Tuning a minibinder against a chromosome partitioning protein

The target is a chromosome partitioning protein, or possibly one domain of it: MTKIISFIGQKGGSGKSTIAVHFAMEALLSQEGCQVAIIDMDPQGSVLEWSRMRKDANPVVVSATAKTLEQTLKQAQEEGFDYVVVDTPGRQDTTLIELVSAMSDLILLPLRPSLFDVRAVAGTITLLNAKACKMRFLLSQTPARGNQVADAEAYCARAHSEVAITRSKIGYRTAFQKAMIDGQGVQEVGRDGKKGQLEIAGLFEEILDLLGN

The starting design is a helical minibinder of 75 residues: SEEEDKKFVKLYQDLKDEIKEAIAKTTDEEKKEIYKSFLKYIQDFYEDYQDGDEEAEDLIELFEDILEDFEEELQ

Structure prediction before any mutation:
Amino acid sequence: MTKIISFIGQKGGSGKSTIAVHFAMEALLSQEGCQVAIIDMDPQGSVLEWSRMRKDANPVVVSATAKTLEQTLKQAQEEGFDYVVVDTPGRQDTTLIELVSAMSDLILLPLRPSLFDVRAVAGTITLLNAKACKMRFLLSQTPARGNQVADAEAYCARAHSEVAITRSKIGYRTAFQKAMIDGQGVQEVGRDGKKGQLEIAGLFEEILDLLGN
Amino acid sequence: SEEEDKKFVKLYQDLKDEIKEAIAKTTDEEKKEIYKSFLKYIQDFYEDYQDGDEEAEDLIELFEDILEDFEEELQ
Repeated sequence: MTKIISFIGQKGGSGKSTIAVHFAMEALLSQEGCQVAIIDMDPQGSVLEWSRMRKDANPVVVSATAKTLEQTLKQAQEEGFDYVVVDTPGRQDTTLIELVSAMSDLILLPLRPSLFDVRAVAGTITLLNAKACKMRFLLSQTPARGNQVADAEAYCARAHSEVAITRSKIGYRTAFQKAMIDGQGVQEVGRDGKKGQLEIAGLFEEILDLLGN
Repeated sequence: SEEEDKKFVKLYQDLKDEIKEAIAKTTDEEKKEIYKSFLKYIQDFYEDYQDGDEEAEDLIELFEDILEDFEEELQ
């Protein structure tokens, strides 16, 4: 059965598209014979551009708009994809939120550990909570040290107590950016990608546990 | 590079000073907490830079994005 994981973000710079690509790469590489697609809803087509840079045809990347998303998801299910990752546009309206809520097995909400980001997502959370969908905050672009992550977690718990936060965190790492430029994932770039690879693998495992039982 | 180190350190110092000024001037408690969060975020990354965990050229774009968000909040 196809698993649909959607990434929703309100601000650029949280690494949403980068994490979506890397999550899809982890699904592809960790499970032999796994069929994986990414739906790129960004008007700039950044994930499509990444796909064109790849030497490998997988994962499959297709574009969609709010008007075509439902049909695109149904087609992927009919074609037997194991995972579909949806990279939503930077601006979402009520119609898109309703569709993503109805069709996704999980919604991931990447946020930098910043109260600016946490406040900016509040409207989206209100709409998602009204739909009783499964969702998780994912703290991204994290510094290596300090208390900023813990402070952000505490604030999320107070402001949005009904939305759990992943245990996994995605650090600020230029290896992610370099991999995106080269049509790769950090899983494919050797030593320089290792820390990022471990973070993505941990996230993927955490999400599978959420979905598999 | 040395040029990128100088550029980054100046960007950090200017941003830190601007955020501290905003904290001191605001009477809005919600905005004050957001400003403090920006300050802590850049301070944690600056410590990473000082410790050799991050390079200046890698942080300049991040800090420019943070500055843009901070200036949006000021309005």

The binder meets the target with its second and third helices. Along helix 2, I34, S37 and F38 lie against the target patch formed by L115, F116 and R119, and Y41 reaches in among the target's R112, P113 and Q148. Further along, D44, F45, D48 and D51 follow the target loop that runs from T142 through R145. On helix 3, D58, L59 and L62 gather around the target's Y172, while D69, E72 and E73 form salt bridges with its R112, K11 and R119, respectively.

All structures and binding changes here come from a computational model that assesses predicted interfaces, and none is measured. Each round makes one or more swaps in the current lead, the best design so far, and is compared with it.

Round 1. E33L/E47L is predicted to improve binding and becomes the current lead. Both swaps replace a glutamate at the edge of helix 2 with leucine. Position 33 only grazes the target's L115, before and after, while position 47 goes from no stable contact to brushing the target's R145. The binder's D44 and D48 now also rest against R145, and Y41 against the target's P143. A closer fit along this loop may explain the gain, though neither swap can claim it alone.

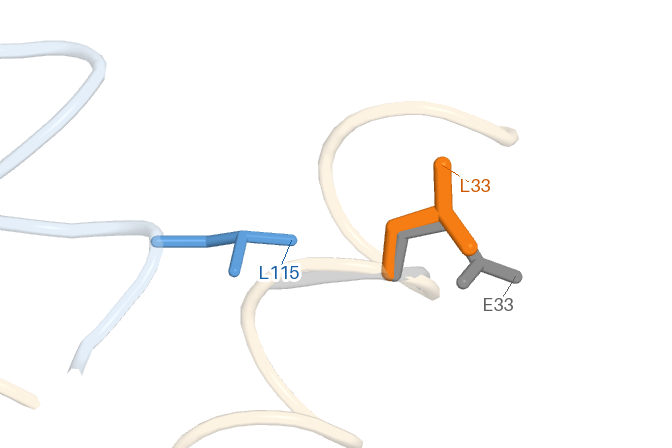
E33L beside the target's L115, with the old side chain in gray, the new one in orange and target residues in blue. Each close-up shows one of several predicted models, with close polar atoms joined by dashes; the text goes by what most predictions agree on, which may be fewer bonds.

Round 2. K40R/L62H is predicted to weaken binding, so the lead stands. Arginine keeps the lysine's salt bridge to the target's D151 but gives up its contact with N147 and Q148. On helix 3, histidine still meets the target's Y172, though it is a more polar partner than leucine. The binder's I34 also slips off the target's L115, and D48 no longer rests on R145. Either swap could be responsible.

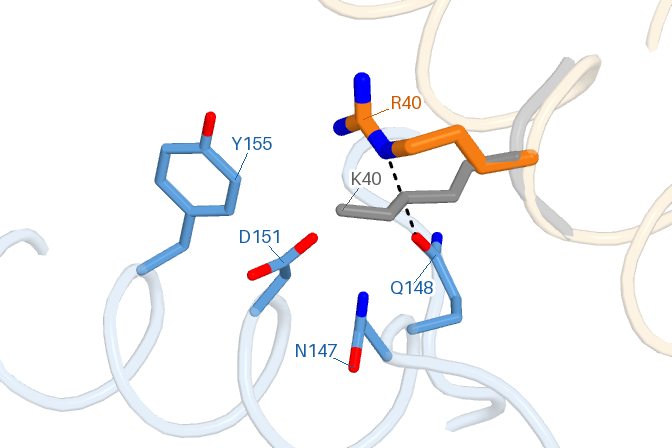
K40R with the target's N147, Q148, D151 and Y155.

Round 3. With Y41M/D53L, predicted binding is sharply reduced, and the pair is dropped. The model cannot place this variant reliably, so only the old contacts offer clues. Y41 fits among the target's R112, P113, P143 and Q148 and hydrogen-bonds to the backbone of Q141, while the binder's loop residue D53 pairs with R145. Methionine lacks the ring and hydroxyl, and leucine lacks the charge, so both losses plausibly matter.

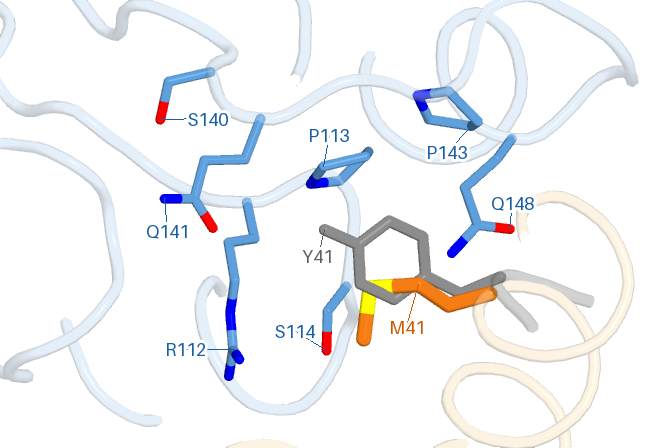
Y41M among target residues including R112, P113, Q141, P143 and Q148.

Round 4. D69Y is predicted to impair binding severely and is discarded. In the lead, this helix 3 aspartate forms a salt bridge with the target's R112 and touches F116, although it also lies near the like charge of D117. No dependable bound structure emerges with tyrosine. Since this is a lone swap, the position clearly matters to the model, probably through the lost charge, the added bulk or both.

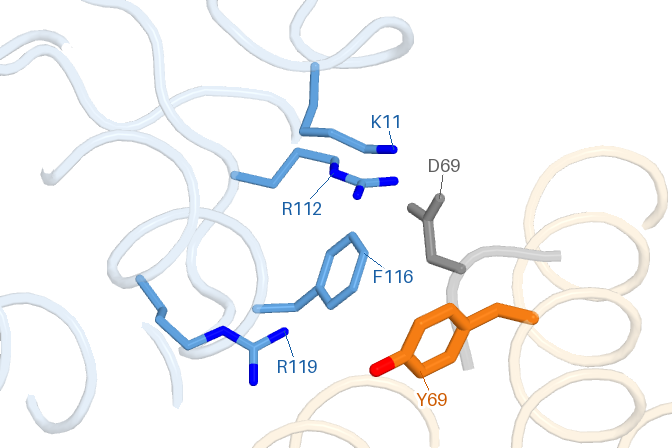
D69Y laid onto the earlier design's pose, near the target's K11, R112, F116 and R119.

Round 5. D58K makes the design less likely to bind, by the model, and the lead is retained. Like the aspartate, the lysine touches the target's T174 and hydrogen-bonds to Y172 through its own backbone. The only contact lost is elsewhere, where the binder's D48 stops resting on R145. These contacts explain little, but a positive charge may be unwelcome facing a site so rich in arginine.

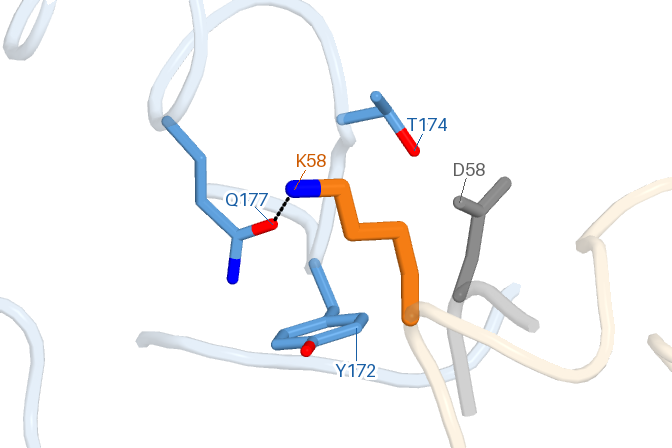
D58K beside the target's Y172, T174 and Q177.

Round 6. L59F leaves predicted binding about the same and is not carried forward. The leucine leans on the target's Y172, whereas the phenylalanine finds no lasting partner. Meanwhile, the binder's L47 settles against the target's R145, and E54 gains a hydrogen bond to T174. Either these gains offset the loss, or the leucine's contact is worth little.

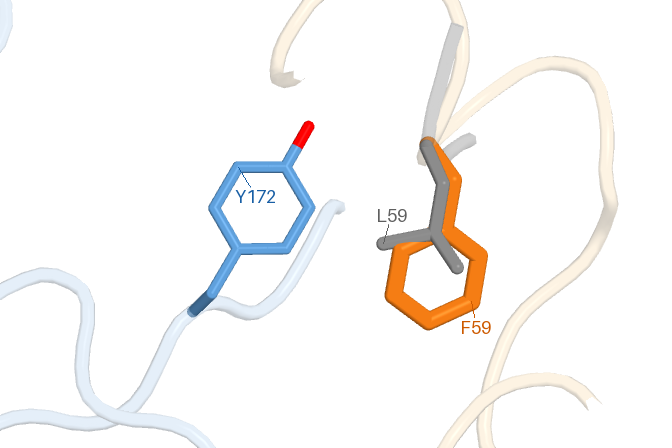
L59F next to the target's Y172.

Round 7. L62F/D69W is predicted to weaken binding greatly, and the lead stays. F62 keeps the contact with the target's Y172. W69 lies against the target's R112 and F116 but cannot make the aspartate's salt bridge. The binder's E73 also loses its bridge to R119, while E30 gains one. Given round 4, an aromatic ring at 69 is the likelier culprit, although L62F may contribute.

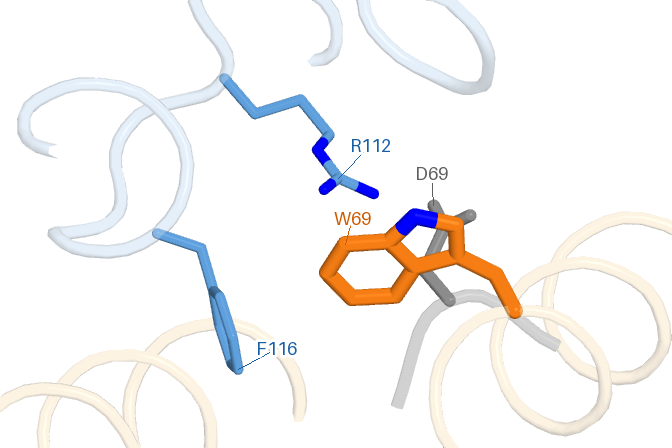
D69W with the target's R112 and F116, the old binder laid onto the new pose.

Round 8. K40G is predicted to strengthen binding, and this variant takes over as the current lead. The lysine touched the target's N147 and Q148 and formed a salt bridge with D151; glycine merely skims Q148. Its neighbors make more of that residue, however: the binder's Y41 gains a backbone hydrogen bond to Q148, and D44 now presses against it. Glycine usually costs a helix some stability, but here removing a long side chain may let helix 2 sit more snugly.

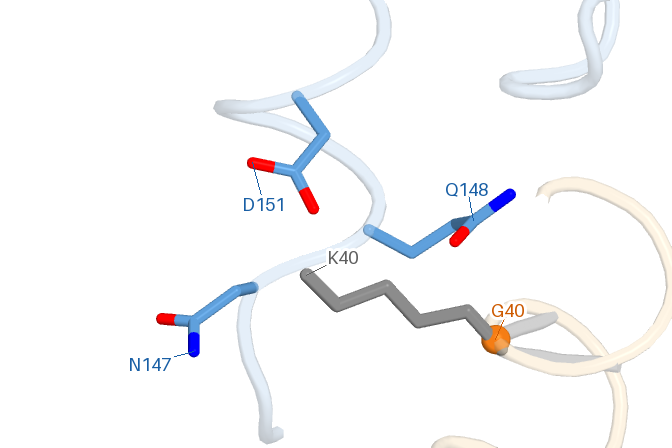
K40G opposite the target's N147, Q148 and D151.

Round 9. Y41A/D48S greatly reduces predicted binding and is set aside. Alanine keeps contact with the target's Q148 but no longer reaches R112, P113, P143 or the Q141 backbone. D48 lay against the target's P143 and A144 and hydrogen-bonded to the backbone of A144 and R145, whereas serine hardly reaches that loop. The binder's S37 loses a hydrogen bond to Q148 too. With two well-connected side chains trimmed together, the cost cannot be divided between them.

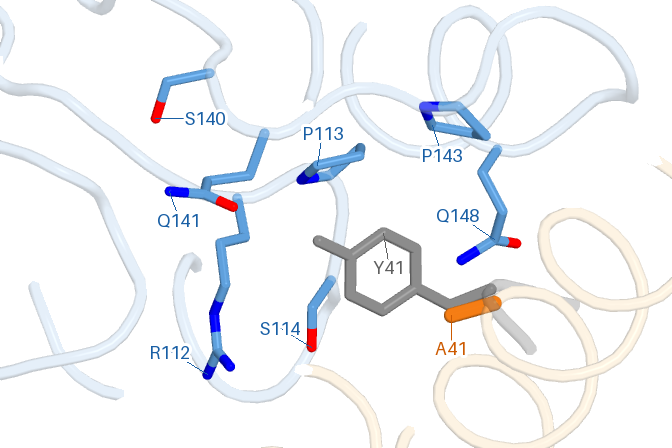
Y41A with surrounding target residues, including R112, P113, Q141, P143 and Q148.

Round 10. D51A/E54Q is predicted to improve binding, making it the current lead. At the end of helix 2, alanine still touches the target's R145 but gives up the salt bridge. The binder's D48 now forms one with R145, and L47 rests against the same arginine. In the binder's loop, E54 only brushed the target's Y172, while Q54 hydrogen-bonds to its backbone. The new bond may help, as may thinning a crowded cluster of negative charges, but the swaps are not tested separately.

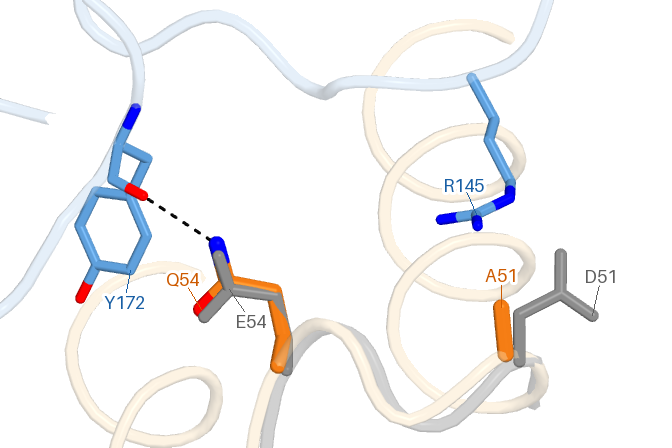
D51A and E54Q with the target's R145 and Y172.

Round 11. S37H/D44A is far less likely to bind, by the model, and is not kept. Histidine still touches the target's L115, reaches D151 and retains the backbone bond to Q148, but loses the serine's side-chain hydrogen bonds to Q148 and the L115 backbone. D44 nestled along the target loop and hydrogen-bonded to the backbone of N147 and Q148; alanine touches only P143. Losing polar anchors at both positions is a plausible explanation.

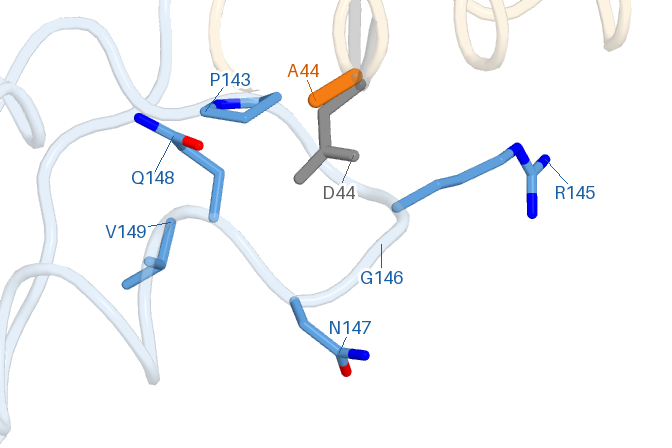
D44A facing the target's P143 and the stretch from R145 to V149.

Round 12. For S37G/D48W, predicted binding is much reduced, so the lead holds. Glycine retains only the backbone hydrogen bond to the target's Q148. Tryptophan covers the target's P143 and A144, but has neither the aspartate's bonds to the loop backbone nor its salt bridge with R145. The binder's L47 and Q54 also lose their holds on R145 and Y172. Bulk seems a poor substitute for polar pairing at 48, though the missing serine could matter as much.

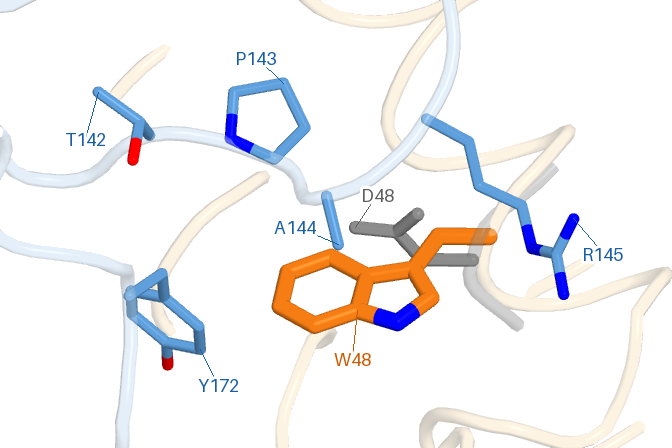
D48W near the target's T142, P143, A144, R145 and Y172.

Round 13. G40K/L47E is predicted to impair binding, and the lead keeps its glycine and leucine. Both swaps restore starting residues. K40 regains its salt bridge with the target's D151, but the binder's D44 stops pressing against Q148, reversing a gain from round 8. E47 touches the target's R145 as leucine did, without forming a salt bridge. Round 8 points to the lysine as at least part of the cost, leaving the role of position 47 unresolved.

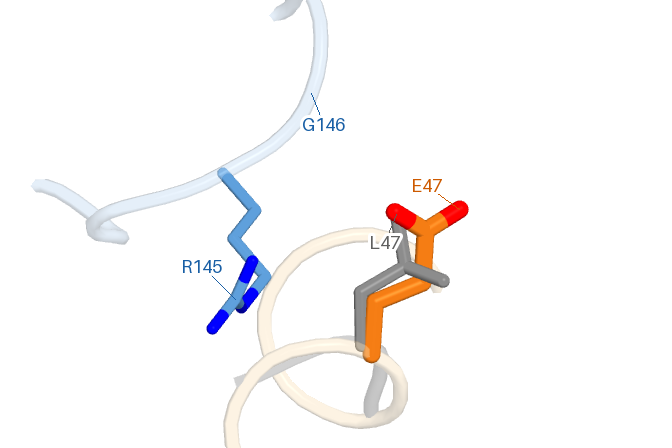
L47E alongside the target's R145 and G146.

Round 14. G40I/F45Y is predicted to weaken binding drastically and goes no further. The model finds no convincing placement for this binder. In the lead, G40 lies just off the target's Q148, and F45 sits among T142, P143 and Y172. A branched isoleucine could crowd the first spot, and an added hydroxyl may not fit the second, but both explanations remain guesses.

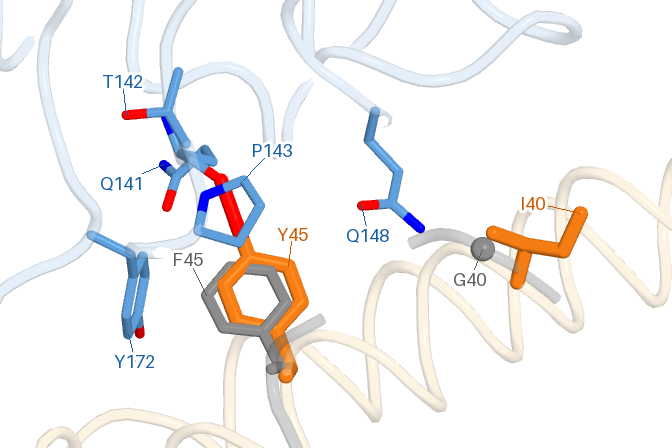
F45Y and G40I with the target's Q141, T142, P143, Q148 and Y172.

Round 15. With I34V, predicted binding is essentially unchanged, and the lead keeps isoleucine. Valine, one carbon smaller, still meets the target's F116 and R119 but falls short of L115. This position appears to tolerate a modest trim while it stays hydrophobic.

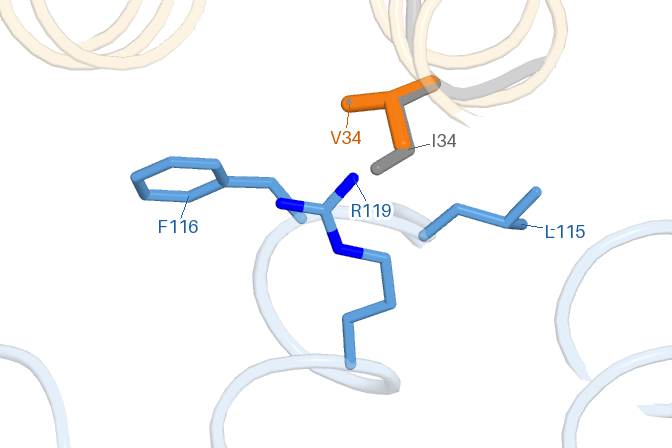
I34V at the target's L115, F116 and R119.

Round 16. E30K/D44N is predicted to impair binding heavily and is dropped. E30 only skirted the target's R119, and lysine makes no stable contact. N44 reproduces the aspartate's contacts, including the hydrogen bonds to the backbone of the target's N147 and Q148, although the binder's D48 loses its salt bridge with R145. So small a change in contacts hardly explains the drop. Charge may, since both swaps make the binder less negative near target arginines.

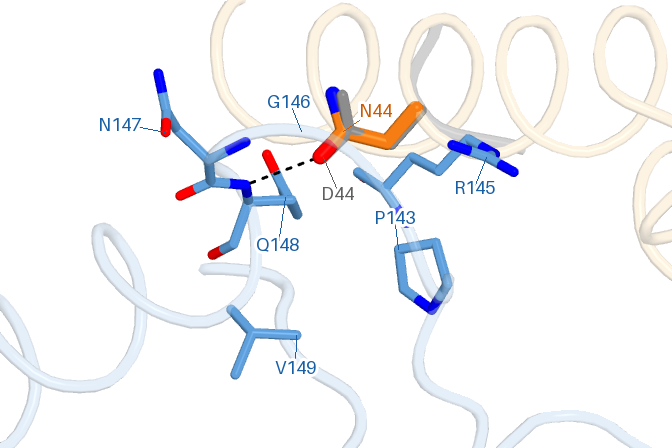
D44N against the target's P143 and residues R145 through V149.

Round 17. L59A makes no real difference to predicted binding, so the lead remains. Alanine loses the leucine's contact with the target's Y172, while the binder's Q54 moves against that tyrosine. Together with round 6, this suggests that the contact at 59 is dispensable, since both a larger and a smaller residue give it up at no clear cost.

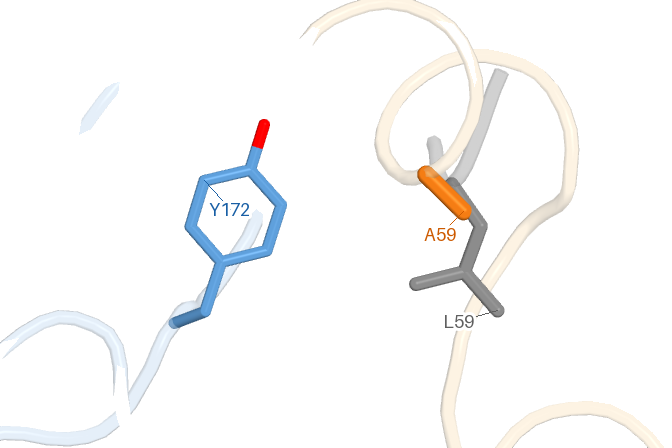
L59A across from the target's Y172.

Round 18. E30D/D44E is predicted to weaken binding and is not adopted. Both swaps preserve charge and alter length. D30 loses the faint contact with the target's R119. E44 keeps the hydrogen bonds to the backbone of N147 and Q148 but no longer touches R145. Nearby, the binder's D48 loses contact with P143 and its bond to the R145 backbone, and A51 leaves R145. The longer side chain at 44 may nudge the helix away from the loop, though a role for E30D cannot be excluded.

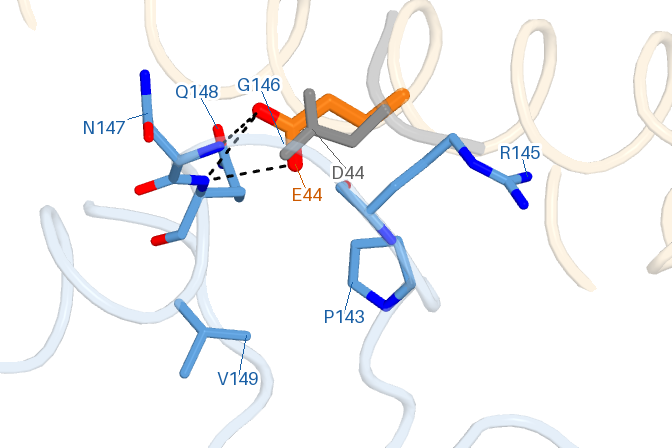
D44E with the target's P143, R145, G146, N147, Q148 and V149.

The best design is the lead from round 10, which carries E33L/K40G/E47L/D51A/E54Q. Its predicted binding is far better than the starting design's, and the model is confident in its interface.

Its sequence is: SEEEDKKFVKLYQDLKDEIKEAIAKTTDEEKKLIYKSFLGYIQDFYLDYQAGDQEAEDLIELFEDILEDFEEELQ

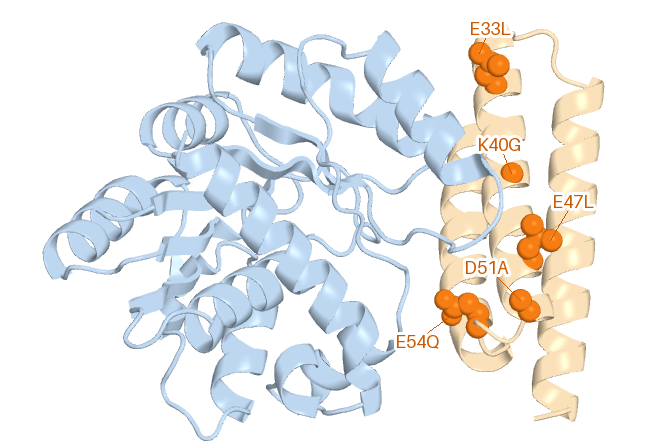
The final complex, with the target in pale blue, the binder in pale orange and side chains that differ from the start as orange spheres.

For this target, the predictions favor a helix that closely follows the loop from Q141 to Q148. On the binder, that means tyrosine at 41 to fill the space by the target's R112 and P113, aspartates at 44 and 48 to hydrogen-bond to the loop backbone, and serine at 37 to link L115 with Q148. Hydrophobic residues at 34, 38, 45 and 62 cover the target's L115, F116, P143 and Y172. Most of the evidence comes from paired swaps, and position 38 is untested, so the pattern is firmer than any one assignment.

The model also favors acidic residues facing the target's positive charges. D69, beside R112, has the most direct support, and aspartate is preferred to lysine at 58. Not every salt bridge earns its place, however: glycine beats lysine at 40, and the combination of A51 and Q54 beats the original acids. Leucines at 33 and 47 help as a pair, while 59 is forgiving and 34 accepts valine.

The changes to avoid, by these predictions, are aromatic rings at 69, long or bulky side chains at 40, added positive charge facing the site, and swaps that strip the hydrogen-bonding side chains from 37, 41, 44 and 48.